User: The target is the chaperone NapD from Pseudomonadota.

Target sequence: MNLCSMVLNARPAQAAAVRTRLEAIEGVEVHAVSDTGRLVLTLEHPDRTYYAETMMQMHNVAGVLSAALIYEFHDEQEVTQKEVSQ

Starting nanobody, numbered sequentially like the target: EVQLVESGGGLVQPGGSLRLSCAASGRTFSDYIVAWFRQAPGQEREFVAGISRSGDKILYADSVRGRFTNSRDNSKNTLYLQMNSLRAEDTAVYYCAATDFDTLFPGMPAPLYDYWGQGTLVTVSS

All structures and binding outcomes here are computed by a predictive model, not measured.

Can you tell me whether the binder mutation F105G damages the interface?

Reply: Yes, predicted binding suffers greatly. F105, in the binder's CDR3 loop, rests against the target's H31, A32 and V40, and with glycine there the model finds no reliable binding arrangement. The ring probably supplies needed nonpolar cover, and glycine may also loosen the loop. The starting design remains the running best.

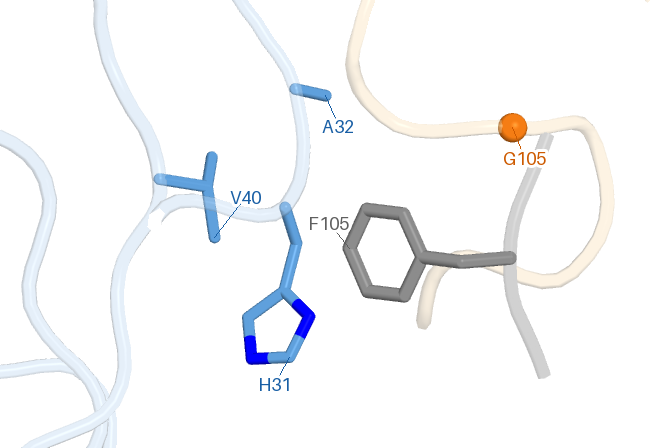
F105G laid onto the earlier pose near H31, A32 and V40, with the old side chain gray, the new orange and target residues blue. Only one of the repeated predictions is pictured each time, with dashes for its possible hydrogen bonds; the text goes by what most predictions agree on, which may be fewer bonds.

User: What would you expect from D100S, F101A and P109T together?

Reply: Expect far weaker binding, with no dependable pose. In CDR3, D100 hydrogen-bonds to the target's D35 and T36 and forms a salt bridge with its R38. F101 nestles among target residues A32, V33, S34, R38, L39 and V40, while P109 only grazes I70. Losing the charge and the ring could each be costly, but this trial cannot separate them.

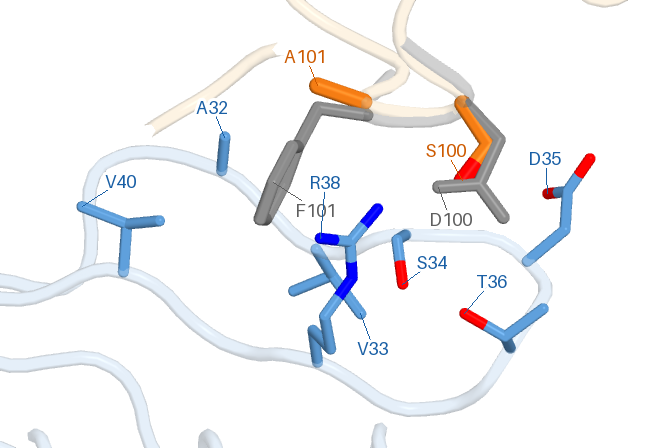
D100S and F101A laid onto the earlier pose, with target A32 to T36, R38 and V40.

User: Is the D100T, P111D variant a weaker or stronger partner?

Reply: Much weaker, it appears, and the model cannot place it reliably. Threonine cannot replace D100's salt bridge to the target's R38. P111 has no lasting target contact, though aspartate there could disturb CDR3, so either mutation may contribute.

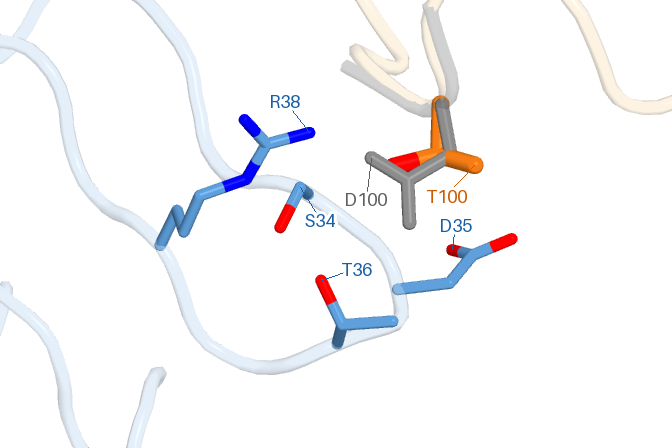
D100T laid onto the earlier pose, with target S34, D35, T36 and R38.

User: How would binding shift if the binder took on P111V alone?

Reply: It would probably strengthen. Where proline makes no steady contact, valine brushes the target's I70. So light a nonpolar touch may not explain the whole gain, and removing proline could also let CDR3 settle differently. P111V joins the running best.

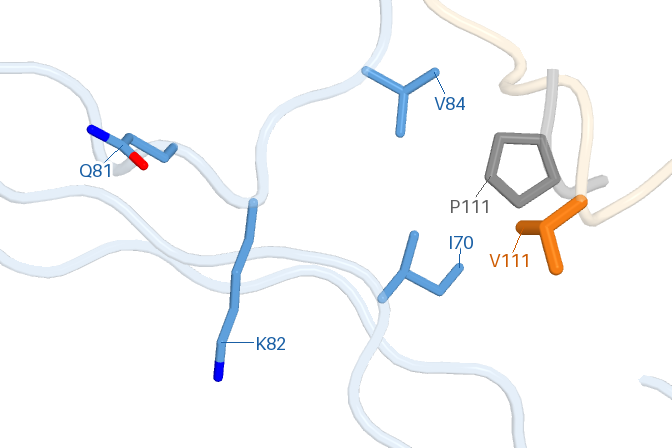
P111V, with target I70, Q81, K82 and V84.

User: Is adding F101Y, F105Q and L112P likely to strengthen binding?

Reply: No, it probably weakens it greatly. The pose shifts, with Y101 losing the target's V33 and L39 and Q105 keeping only H31. Position 112, also in CDR3, trades the target's V40 for R38, and the binder's D100 loses a hydrogen bond to T36. Thinner nonpolar cover around V40 is a plausible cause.

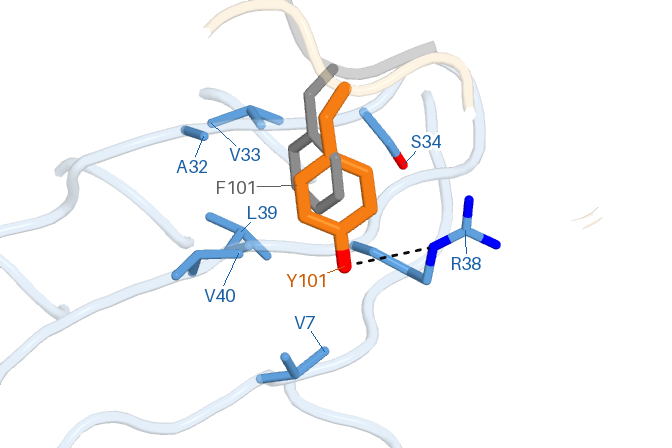
F101Y, with target V7, A32 to S34 and R38 to V40.

User: Assess whether R53E, F101Y and L112F are likely to gain or lose affinity.

Reply: They are likely to lose a great deal, and no trustworthy pose emerges. R53, in CDR2, forms a salt bridge with the target's D35, which glutamate would be expected to repel. The bulkier residues at 101 and 112 might also crowd the target's V40.

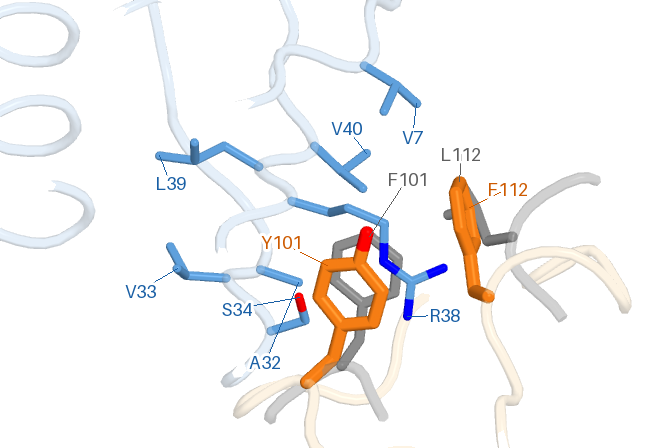
F101Y and L112F, with target V7, A32 to S34 and R38 to V40.

User: Do P109R and Y113F damage the interface?

Reply: No, they likely benefit binding. P109 only skims the target's I70, whereas arginine's long side chain lies against both I70 and Y71. Position 113 in CDR3 has no steady contact before or after, and the binder's D100 loses a hydrogen bond to T36. The wider contact suggests R109 helps, though it is not isolated. Both mutations enter the running best.

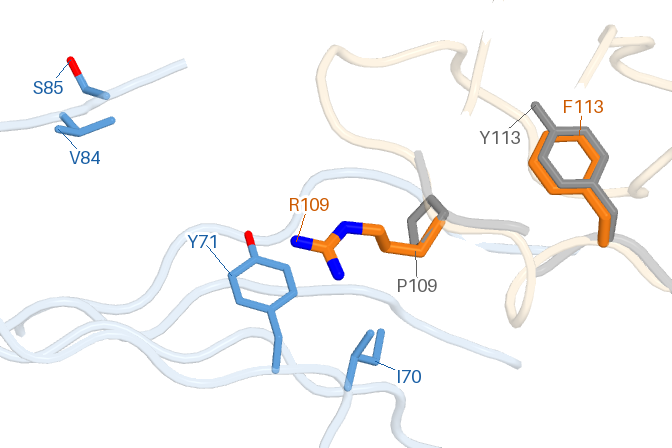
P109R and Y113F, with target I70, Y71, V84 and S85.

User: What would you expect from F101M, D102Q and L112D?

Reply: Expect much weaker binding, without a credible pose. Methionine lacks F101's flat ring, and aspartate puts a charge where L112 meets the target's nonpolar V40. D102, in CDR3, holds the target's V33 partly through a backbone hydrogen bond that glutamine could keep, so its role in the loss is unclear.

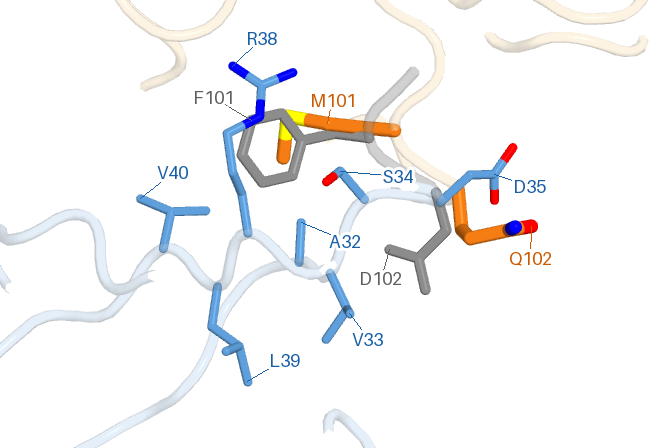
F101M and D102Q laid onto the earlier pose, with target A32 to D35 and R38 to V40.

User: Is the R53H, F105I, R109M variant a weaker or stronger partner?

Reply: Far weaker, it appears. H53 loses the salt bridge to the target's D35, I105 keeps H31 and V40 but misses A32, and M109 keeps I70 but misses Y71. The binder's V111 also leaves I70. With losses in several places, no single mutation can be blamed.

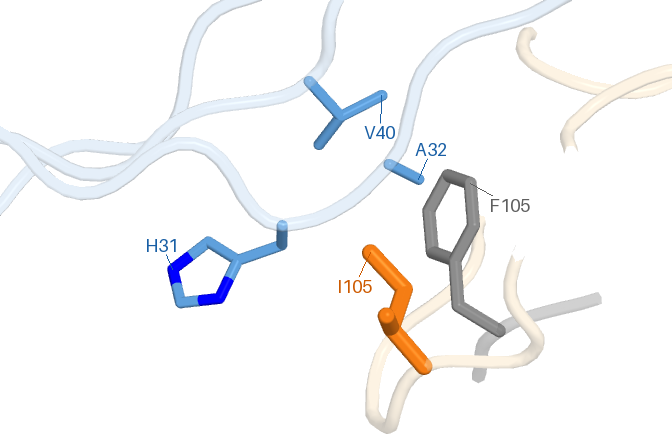
F105I, with target H31, A32 and V40.

User: How would binding shift with F101Y, R109L and D114Y?

Reply: It would likely weaken. Y101 keeps most of phenylalanine's contacts but loses the target's L39, and L109 retains Y71 without I70. D114, late in CDR3, forms a salt bridge with the target's R38. Tyrosine still touches and hydrogen-bonds to that arginine, but probably cannot make up for the missing charge.

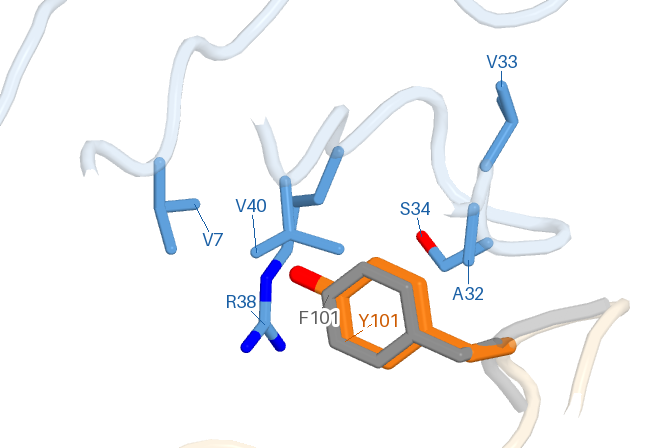
F101Y, with the old binder laid onto the new pose, beside target V7, A32 to S34, R38 and V40.

User: Are D100Y and F105R likely to strengthen binding?

Reply: No, they probably weaken it sharply, leaving no convincing pose. D100 sits near the like charge of the target's D35, but replacing it also sacrifices the salt bridge to R38. Arginine at 105 brings a charge to the target's nonpolar A32 and V40, which seems a poor match.

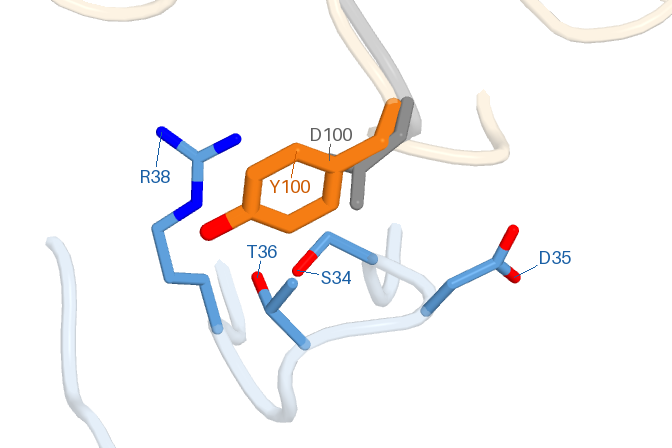
D100Y laid onto the earlier pose, with target S34, D35, T36 and R38.

User: Assess whether F105I with L112I is likely to gain or lose affinity.

Reply: It is likely to lose heavily, and the model settles on no reliable arrangement. Both original residues touch the target's V40, and both replacements remain hydrophobic. This suggests that shape matters too, since isoleucine branches close to the backbone and lacks a ring's broad face.

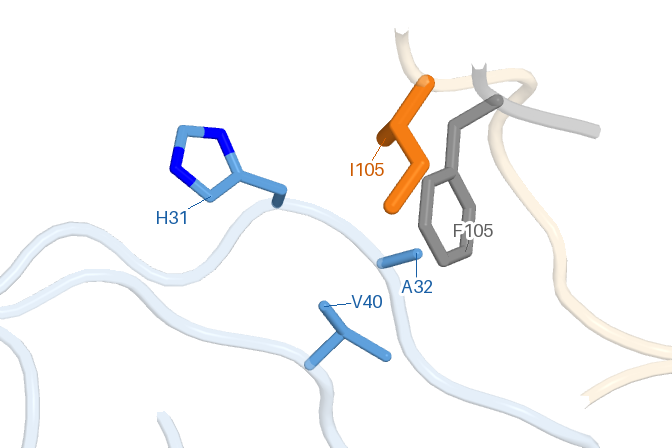
F105I, with target H31, A32 and V40.

User: Can you tell me whether T103D and F105V damage the interface?

Reply: Yes, binding likely suffers. T103, in CDR3, rests on the target's A32, while aspartate only grazes H31 and A32. V105 keeps H31 and V40 but loses A32. The binder's P106 gains contact with H31, yet R53's salt bridge and D100's backbone hydrogen bond to the target's D35 both disappear, suggesting that the effects spread beyond the mutated positions.

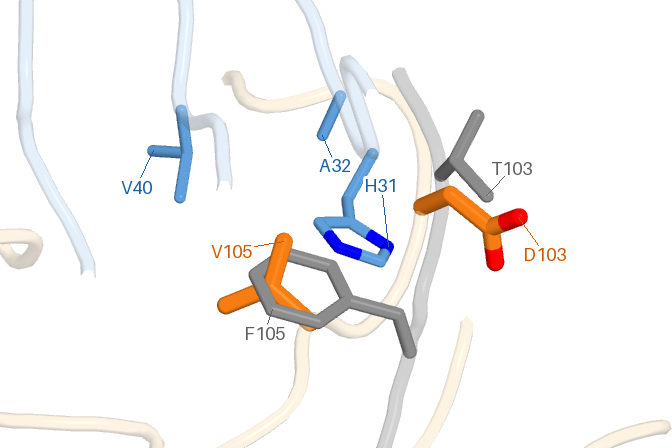
F105V and T103D, with target H31, A32 and V40.

User: What would you expect from R53L and D114E?

Reply: Expect far weaker binding. E114 preserves the salt bridge to the target's R38, and the binder's D100 regains its hydrogen bond to T36, but L53 loses the salt bridge to D35. That makes R53L the likelier cause, although glutamate's extra length could also matter.

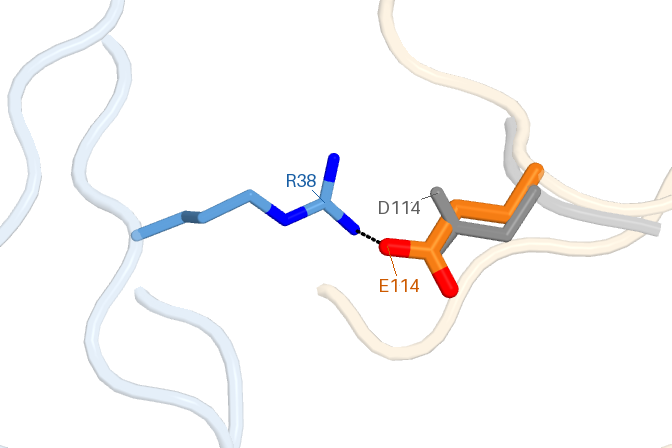
D114E, with target R38.

User: Is the I58T, D102Q, F105W variant a weaker or stronger partner?

Reply: Stronger, it appears. Q102 keeps the backbone hydrogen bond to the target's V33, gives up another bond to that residue and gains one to D35, an acid that plausibly prefers a neutral amide nearby. W105 covers the target's A32 and V40 but leaves H31, which the binder's P106 now touches. T103 trades its A32 contact for a hydrogen bond to H31's backbone.

The binder's D100 regains its T36 bond but leaves S34, and V111 leaves I70. Position 58, in CDR2, makes no steady contact either way. No mutation earns the credit alone, and all three join the running best.

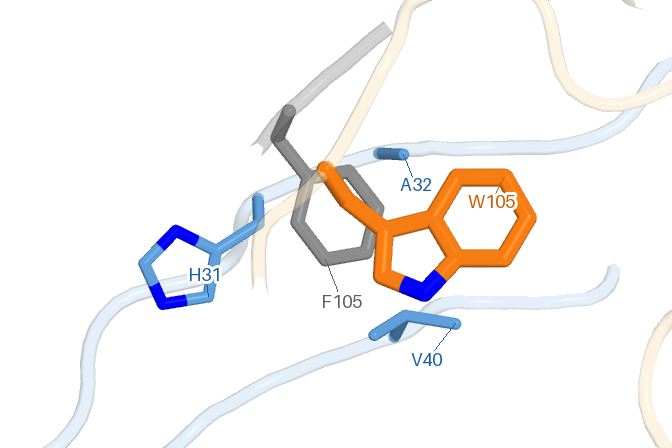
F105W, with target H31, A32 and V40.

User: How would binding shift with M108H, L112A and D114W?

Reply: It would likely weaken greatly, with no dependable pose. L112 now lies against the target's V7 and I70, which alanine is probably too short to reach, and tryptophan cannot reproduce D114's salt bridge to R38. M108, in CDR3, has no steady target contact, so its part is unclear.

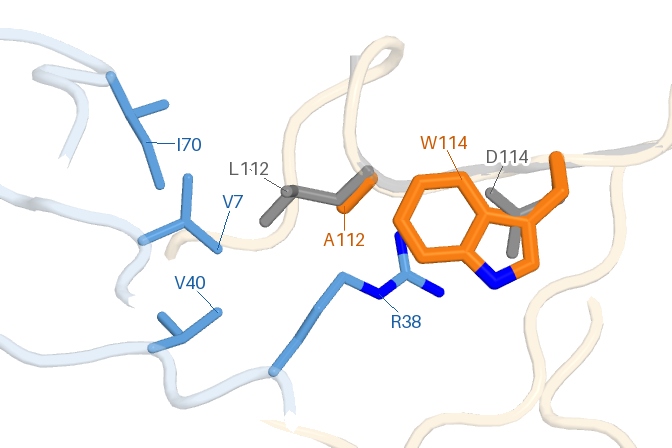
L112A and D114W laid onto the earlier pose, with target V7, R38, V40 and I70.

User: Which design is best overall, and what does this target want?

Reply: The best carries I58T, D102Q, F105W, P109R, P111V and Y113F. It is predicted to bind far better than the start, with a confidently modelled interface.

Its sequence is: EVQLVESGGGLVQPGGSLRLSCAASGRTFSDYIVAWFRQAPGQEREFVAGISRSGDKTLYADSVRGRFTNSRDNSKNTLYLQMNSLRAEDTAVYYCAATDFQTLWPGMRAVLFDYWGQGTLVTVSS

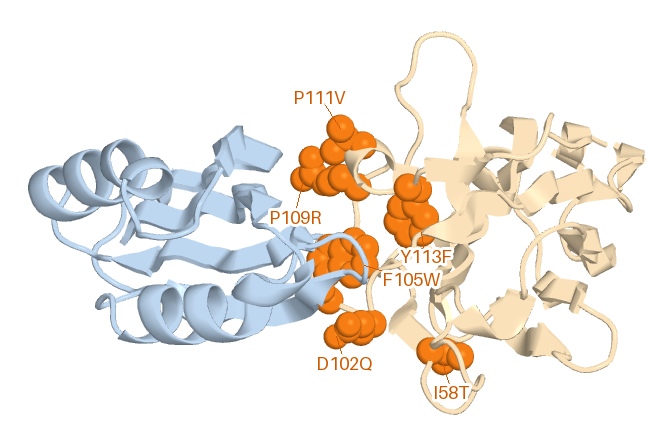
The final complex, with the target pale blue, the binder pale orange and side chains that differ from the start as orange spheres.

The predictions favor a CDR3 that lays aromatic rings across the target's strands, with phenylalanine at 101 and a large aromatic at 105 covering A32 and V40. Around them, they favor complementary charges: binder R53 for the target's D35, and binder D100 and D114 for its R38. Binder Q102 and T103 add hydrogen bonds to the target's V33, D35 and H31. At the neighboring patch, the preference is for a long arginine at 109 against I70 and Y71, leucine at 112 against V7 and I70, and valine over proline at 111.

The predictions disfavor small, branched or polar replacements at 105, replacing F101 or L112, and removing the charges at 53, 100 or 114. Only F105G and P111V are assessed alone, so the other preferences are inferred from combinations.